# An antibody Fv against a ricin B lectin domain, mutation by mutation

Our target is a ricin B lectin domain-containing protein from Agaricomycetes: MPALDTGRYIITNVKYGNLAVLPDANDESDIIAGVEENNPGEKWNVTLLNNRKFTIKNHGFDHFAGCETRPEKGDTVFGRERNKQWVIRETRIKGRYTISPTDGDVFWGLPDGESETPITLASTPNDSKNQWTFTETSA

Our starting binder is an antibody Fv: VH: QITLKESGPTLVKPTQTLTLTCTFSGFSERKYFGRMSWIRQPPGKALEWLASILRHDIKRYNPSLKSRLTVTKDTSKNQVVLTMTNMDPVDTATYYCARRGGGGFLYWGQGTLVTVSS VL: DIQMTQSPSSLSTSVGDRVTITCRASQDIEDDVAWYQQKPGKAPKLLIYDATSLKSGVASRFSGSGSGTDFTFTISSLQPEDVATYFCQQRYDRPYTFGQGTKLEIK

Folding the sequences together gives this model.
Amino acid sequence: MPALDTGRYIITNVKYGNLAVLPDANDESDIIAGVEENNPGEKWNVTLLNNRKFTIKNHGFDHFAGCETRPEKGDTVFGRERNKQWVIRETRIKGRYTISPTDGDVFWGLPDGESETPITLASTPNDSKNQWTFTETSA
Amino acid sequence: QITLKESGPTLVKPTQTLTLTCTFSGFSERKYFGRMSWIRQPPGKALEWLASILRHDIKRYNPSLKSRLTVTKDTSKNQVVLTMTNMDPVDTATYYCARRGGGGFLYWGQGTLVTVSS
Amino acid sequence: DIQMTQSPSSLSTSVGDRVTITCRASQDIEDDVAWYQQKPGKAPKLLIYDATSLKSGVASRFSGSGSGTDFTFTISSLQPEDVATYFCQQRYDRPYTFGQGTKLEIK
């Protein structure tokens, strides 16, 4: 069951507090850890689809969050023109979510708390560095 | 506009190490590096992906050539550098740098022919 | 590795003719195919992505079709400037591999 509604969000790492940020409009630019700076790339239009999957589209730069077709641990996530469907699931702790490809055992995560660190796919969904909060912003 | 240009030697001897540099422009320099790749094409043959480098030194290599390849970046110079050890005449090819986009490799340099011979 | 086998390896035909080039993948790769044009002495140019999607700015006479293992690239009416080698590429699984190419010439 999806626990998240369609809306515009800031996506924040549970462990480190960094935001998921698309840094520019270049095609296939990596999504990175950022701080809240009113950057155009800080906000994400998250859309719940009829099949209970999600698209995640950057509000500022109008690219979808995506990854490789056969994603592997250590791959980055990036902005691209073609949409990608994601599984967003609430963990056992309310308000904490994992984000994963539809057919992979890998999850959005941060290996450290440094600014500009690329979001990379990790294999441990119960680690808080691989979990995210979604804070709705006004539309 | 994004542009890419390869530079380096056009002739190397067998066993030597090849070093090629890709210089790029038209990206946002501050936080954007892109998914830069090296791809080669032997004369009359298929393109072959060699290596990619992503932001923060995340690297991927063609498994068949991994022991011979190193890719690095110098963001202050807008450069990506490929090093390939133990060159052999079968490595004679045009070497391209390319950036991913648009569902494929969207931006390419002009390529540089590297001939490996005595 | 996923192999991409193109056919034919070369093709000679007349201006205005319909051109069809095929790629077969060694396994199911969904729609993760791109098609490139490469003119002599030049880098490849991306024409089609996701098997059927025409890249912006590419002439409408180019098209792609197929899914799974069998893919087709079509030029509806050959023009003189279309003389080139055409390649497919799979982007389903690493390493991302290319077909051997089809050299297209005008009679």

The site is mostly loops, and rich in acid: target D27, E28, D30, E68, E72, D75 and E116, with target R70 and R82 supplying positive charge. Numbering runs sequentially along each chain, without an antibody scheme. Nothing here is measured; every structure and outcome is computed. We compare each candidate with the template, the best design so far.

## Heavy-chain K31D and G101Q, light-chain D32Y

This trio appears detrimental to predicted binding. In the template, light-chain D32 hydrogen-bonds to target T69, heavy-chain K31 rests on target P23, and heavy-chain G101 grazes target D27 and E28. Added bulk may crowd these loops, but the candidate cannot be placed reliably, and we cannot single out a mutation.

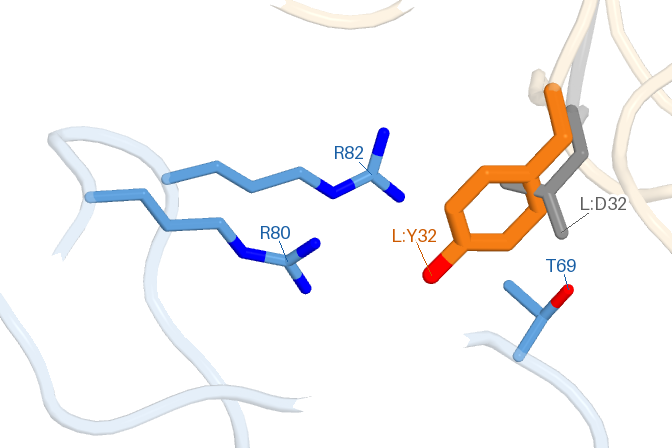
Light-chain D32Y near target T69, R80 and R82, with the old side chain gray, the new one orange and target residues blue. These views use one predicted model apiece and draw its polar contacts as dashes; the text counts only contacts that most of the models share.

## Heavy-chain R100Y

By prediction, R100Y may render the binder far less potent at binding than the template. This CDR-H3 arginine forms salt bridges with target E28 and E68. Tyrosine is large but neutral, so it plausibly leaves those carboxylates short of a countercharge, although its own position is uncertain.

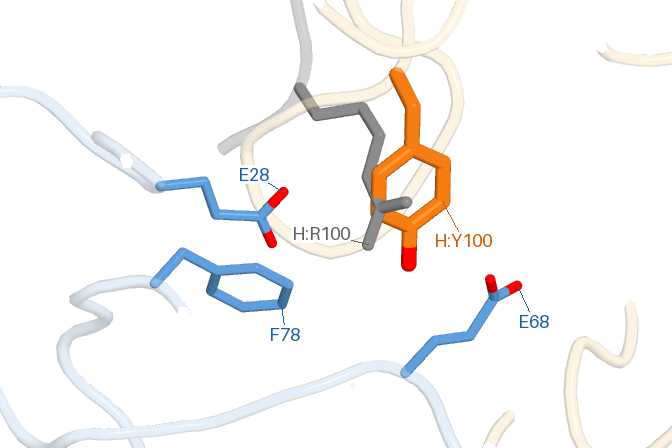
Heavy-chain R100Y with target E28, E68 and F78.

## Light-chain D93Y

For binding to the target, D93Y is predicted to be strongly detrimental. The aspartate pairs with target R70 but also sits near the like-charged target E72. Removing its charge could ease that repulsion; we infer that losing the salt bridge, or fitting in a ring, costs more.

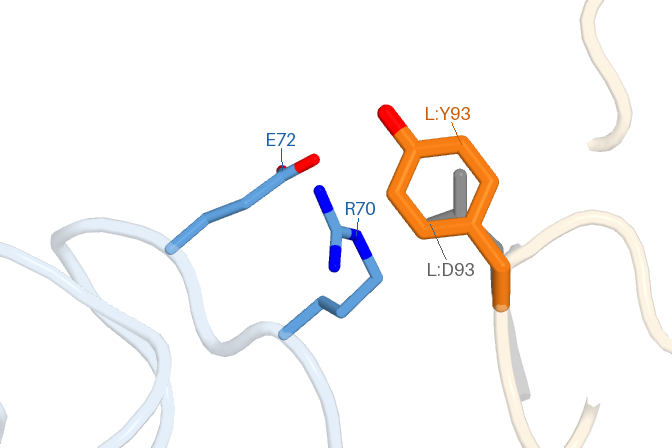
Light-chain D93Y beside target R70 and E72.

## Light-chain R91K, Y92N and Y96L

What these mutations produce is much weaker predicted binding. In the template's CDR-L3, Y92 lies against target T69 and R70, Y96 hydrogen-bonds to target E68, and R91 only skims the surface. Asparagine offers less packing area and leucine has no hydroxyl, so several losses may add up.

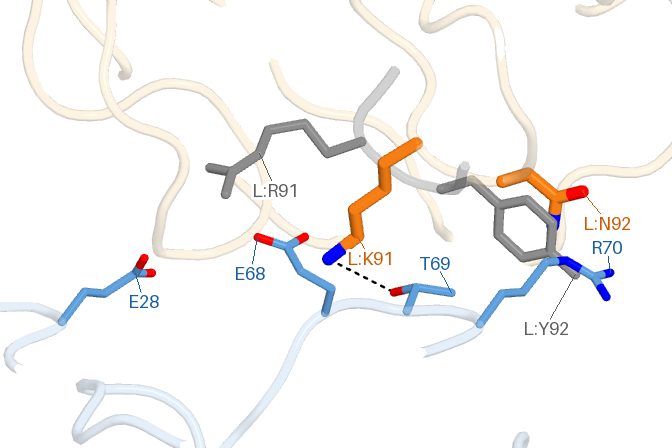
Light-chain Y92N and R91K with target E28, E68, T69 and R70.

## Heavy-chain S28D

The thing to know about S28D is that it leaves the predicted interaction about where it is. Neither serine nor aspartate keeps a lasting contact with the target, which probably explains why the added charge is tolerated. We stay with the starting template.

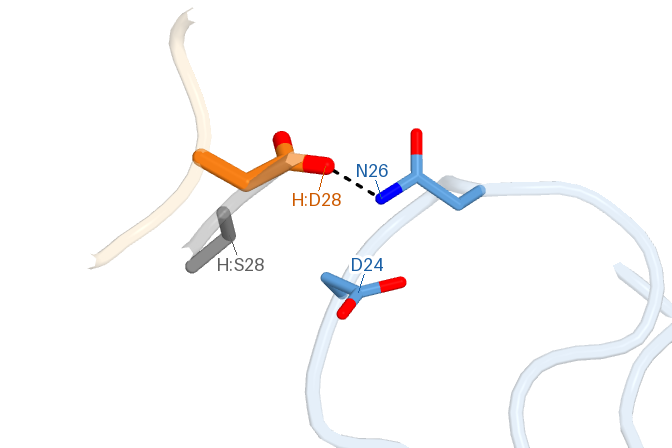
Heavy-chain S28D shown with target D24 and N26.

## Heavy-chain R35K

R35K appears detrimental to modelled binding. The arginine forms salt bridges with target D30 and E68, hydrogen-bonds to target T76 and leans on target F78. Lysine keeps the charge but lacks the flat guanidinium group, which donates hydrogen bonds in several directions. Charge alone seems insufficient here.

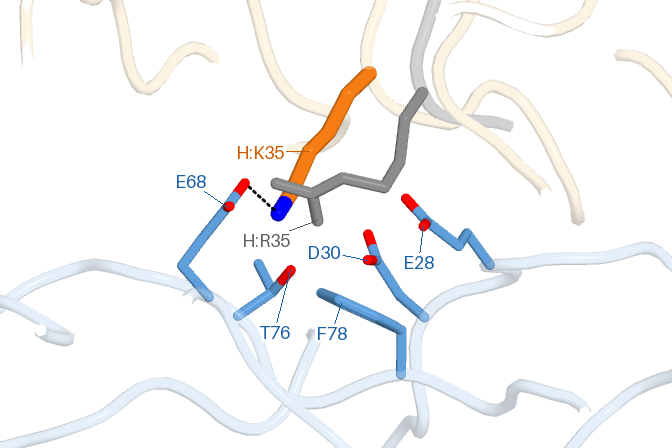
Heavy-chain R35K among target E28, D30, E68, T76 and F78.

## Heavy-chain R30A and R35S, light-chain R94Q

Together these may leave the binder far less potent than the template in predicted binding. Heavy-chain R30 only brushes target E116, but heavy-chain R35 holds the network we just saw, and light-chain R94 pairs with target E72 and D75. Stripping so much positive charge from an acidic interface is the likely cost.

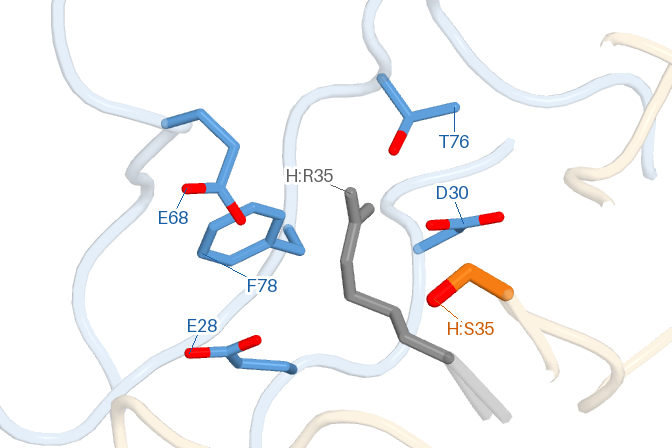
Heavy-chain R35S with target E28, D30, E68, T76 and F78.

## Heavy-chain R35Y, H56V and R100N

For binding, this combination is computed to be highly detrimental. Both replaced arginines pair with target E68 in the template, and neither replacement is charged. Valine also cannot reproduce the histidine side chain's hydrogen bond to the backbone of target E116. Any of these losses could contribute.

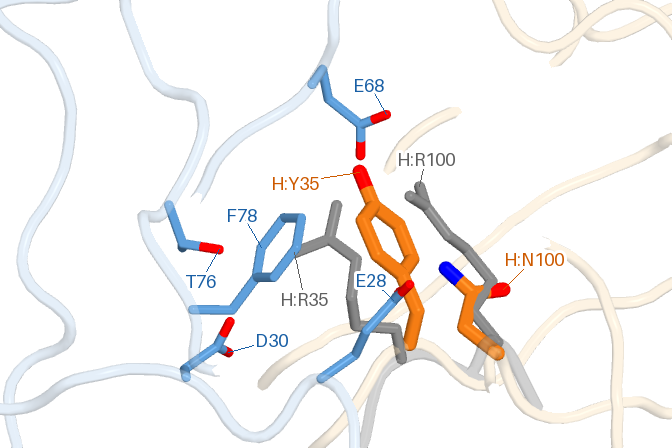
Heavy-chain R35Y and R100N, laid onto the template's pose, with target E28, D30, E68, T76 and F78.

## Heavy-chain G101I

What G101I produces, in the prediction, is far weaker binding. The glycine makes only glancing contact with target D27 and E28, so lost contacts hardly explain this. A branched side chain may not fit, or CDR-H3 may need a backbone shape that favors glycine.

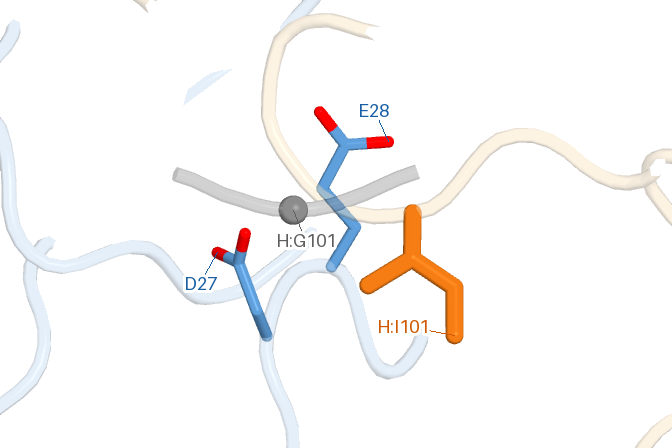
Heavy-chain G101I next to target D27 and E28.

## Light-chain R91K

The thing to know about R91K alone is that it weakens the predicted interaction, though less than the CDR-L3 trio containing it. The arginine scarcely reaches target E28, E68 and T69, so direct contacts offer little explanation. Perhaps its length and shape help organize neighboring side chains.

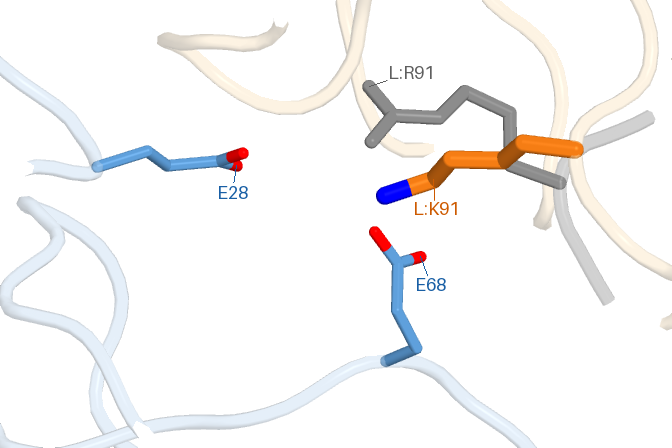
Light-chain R91K with target E28 and E68.

## Heavy-chain H56Y and I58G, light-chain Y96K

This set appears very detrimental to predicted binding. Heavy-chain H56 fits against target E116, T117 and P118, where tyrosine may be too large, and I58G removes a side chain at the fringe of the contact. Light-chain Y96K trades a hydrogen-bonding ring for a positive charge near target E68; if that brings any attraction, it does not rescue the candidate.

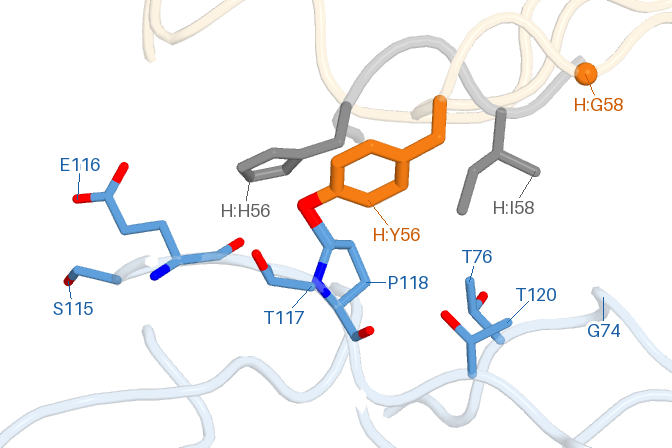
Heavy-chain H56Y and I58G with target G74, T76, E116, P118 and T120.

## Heavy-chain K31Y and L54H, light-chain Y92H

These mutations may render the binder less potent at binding, as modelled. Each alters a packing contact: heavy-chain K31 on target P23, heavy-chain L54 on target T76, and light-chain Y92 on target T69 and R70. With no dependable arrangement of the new complex, we cannot say which ring fits poorly.

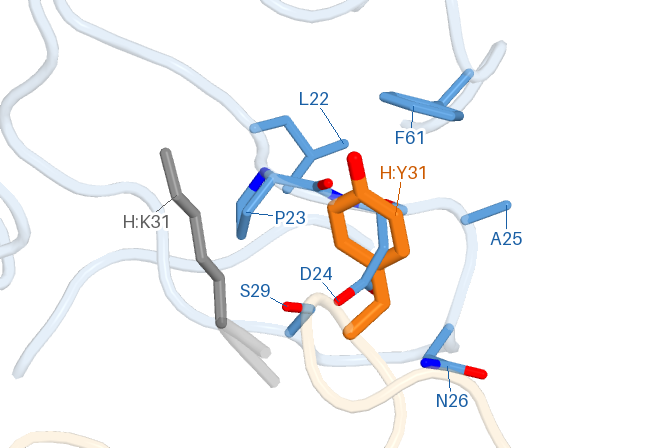
Heavy-chain K31Y, laid onto the template's pose, with target P23, D24, N26, S29 and F61.

## Heavy-chain H56K, R99Q and R100Y

For predicted binding, this trio is severely detrimental. It contains R100Y, which is very costly alone. It also replaces side chains that hydrogen-bond to the target backbone, heavy-chain H56 at target E116 and heavy-chain R99 at target D27, but their share of the loss is unknown.

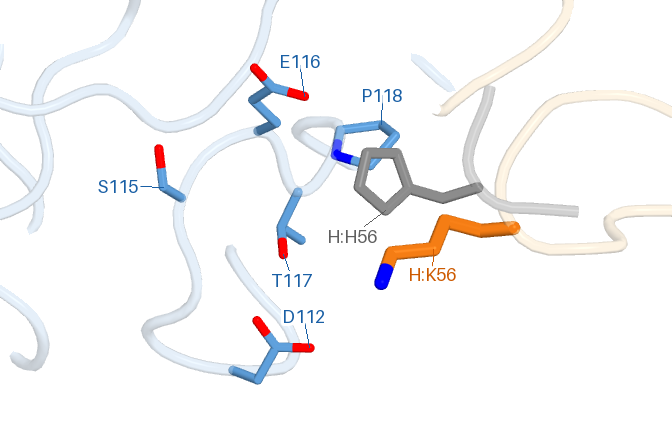
Heavy-chain H56K near target D112, S115, E116, T117 and P118.

## Heavy-chain L54R and R100S, light-chain R91L

What this combination yields is much weaker computed binding. Serine cannot replace the salt bridges from heavy-chain R100 to target E28 and E68, and light-chain position 91 is sensitive even to lysine. A new arginine at the position facing target T76 does not compensate, suggesting that the placement of charge matters.

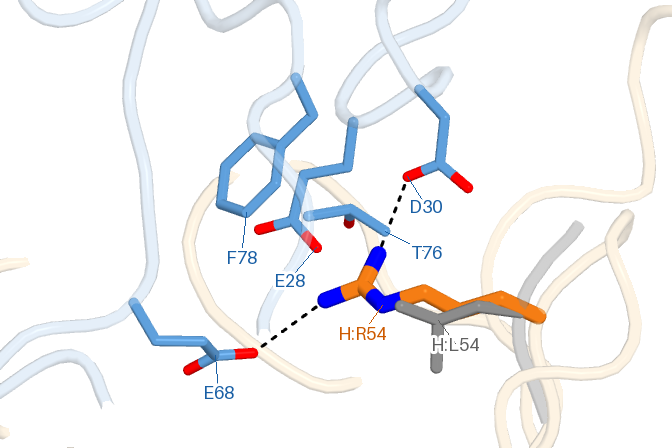
Heavy-chain L54R with target E28, D30, E68, T76 and F78.

## Heavy-chain R35Y and R55Y, light-chain R94E

The thing to know here is that the predicted interaction weakens greatly. Heavy-chain R35 again gives up its charge, as does heavy-chain R55, which lies across target D30, I32 and P118. Light-chain R94E puts an acid where the template pairs with target E72 and D75, probably turning attraction into repulsion. Our template is still the starting design.

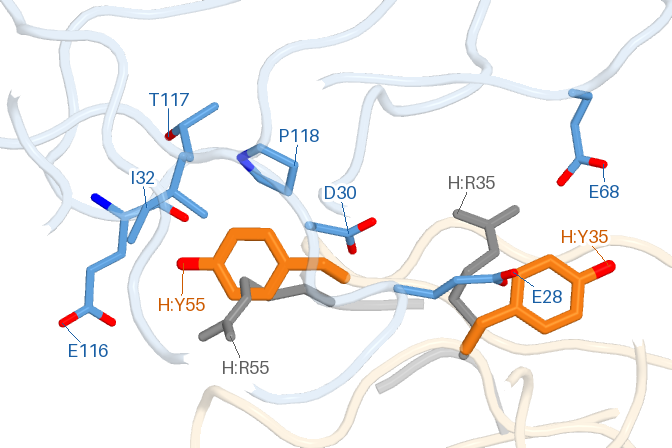
Heavy-chain R55Y and R35Y, laid onto the template's pose, with target D30, I32, E68, E116 and P118.

## Heavy-chain L54Q

L54Q appears beneficial to predicted binding. Leucine presses against target T76, whereas glutamine only lightly meets target D30 and T76, so the contacts alone do not explain the gain. A neutral, flexible amide may suit these polar surroundings better than a hydrocarbon. Histidine and arginine here come only with other mutations, so they are no clean comparison. This candidate becomes the template.

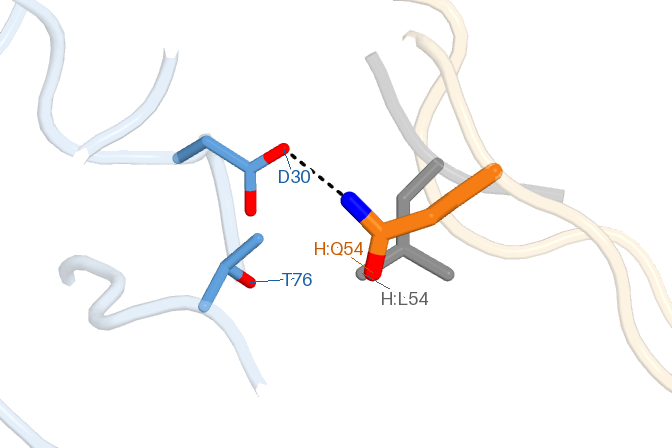
Heavy-chain L54Q beside target D30 and T76.

## Heavy-chain K31D, F33A and G34L

These mutations may render the binder far more potent than the L54Q template in predicted binding, and we carry them forward. In that template, heavy-chain K31 forms a salt bridge with target E116; the aspartate keeps no regular contact. Heavy-chain A33 just reaches target D27, E28 and S29, where phenylalanine has no persistent contact, and heavy-chain position 34 has none before or after.

The gains show up next door. Heavy-chain Y32 now makes a backbone-to-backbone hydrogen bond with target D30, settles against target I32 and hydrogen-bonds to target E116, while heavy-chain R35 loses its packing on target F78. We infer that CDR-H1 rearranges to seat its tyrosine more fully. No single mutation earns the credit, and K31D also occurs in our first, losing candidate.

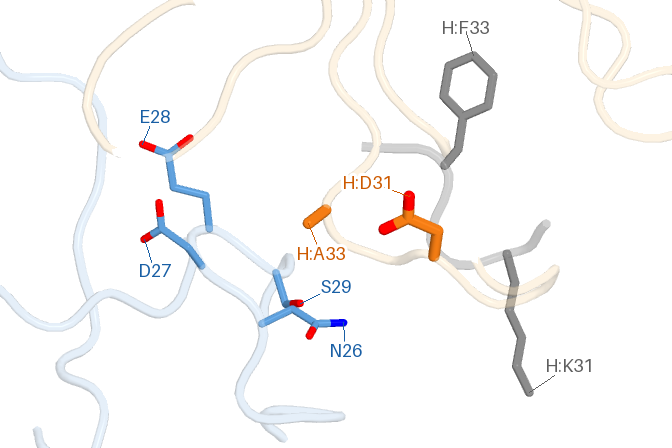
Heavy-chain F33A and K31D, with the old binder laid onto the new pose, near target N26, D27, E28 and S29.

## What this target wants from a binder

Our best design carries heavy-chain K31D, F33A, G34L and L54Q. It is predicted to bind far better than the start, with a confidently modelled interface.

Here is its sequence: VH: QITLKESGPTLVKPTQTLTLTCTFSGFSERDYALRMSWIRQPPGKALEWLASIQRHDIKRYNPSLKSRLTVTKDTSKNQVVLTMTNMDPVDTATYYCARRGGGGFLYWGQGTLVTVSS VL: DIQMTQSPSSLSTSVGDRVTITCRASQDIEDDVAWYQQKPGKAPKLLIYDATSLKSGVASRFSGSGSGTDFTFTISSLQPEDVATYFCQQRYDRPYTFGQGTKLEIK

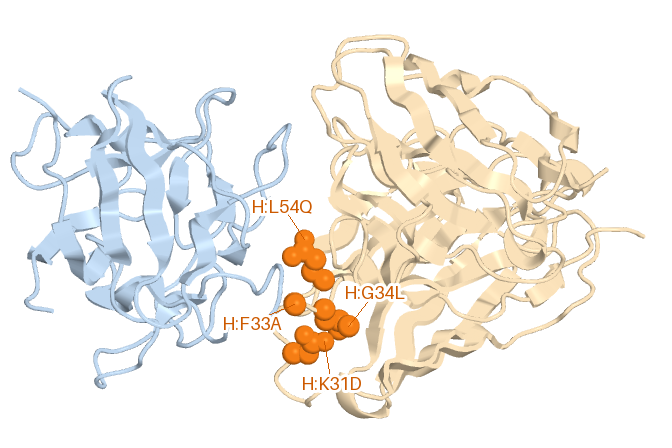
The whole final complex, with the target pale blue, the binder pale orange and side chains that differ from the start as orange spheres.

The predictions favor arginines placed precisely against the target's acids. Heavy-chain R35 pairs with target D30, heavy-chain R100 with target E28 and E68, and light-chain R94 with target E72 and D75. Around them, heavy-chain R30 and R55 meet target E116, and heavy-chain R60 meets target D75. The target's own arginines take aspartates: light-chain D31 and D50 pair with target R82, and light-chain D93 lies against target R70.

They also favor rings that pack or hydrogen-bond: heavy-chain Y32 and H56, and light-chain Y92 and Y96, though none is varied alone. Glutamine is preferred to leucine at heavy-chain 54, where it ends up hydrogen-bonding to target T76. Heavy-chain D31, A33 and L34 are best kept as a set.

What the predictions disfavor is removing the central arginines, substituting even lysine at heavy-chain 35 or light-chain 91, putting tyrosine at light-chain 93, or adding bulk at heavy-chain G101. The favored changes keep the charged core and adjust the residues around it.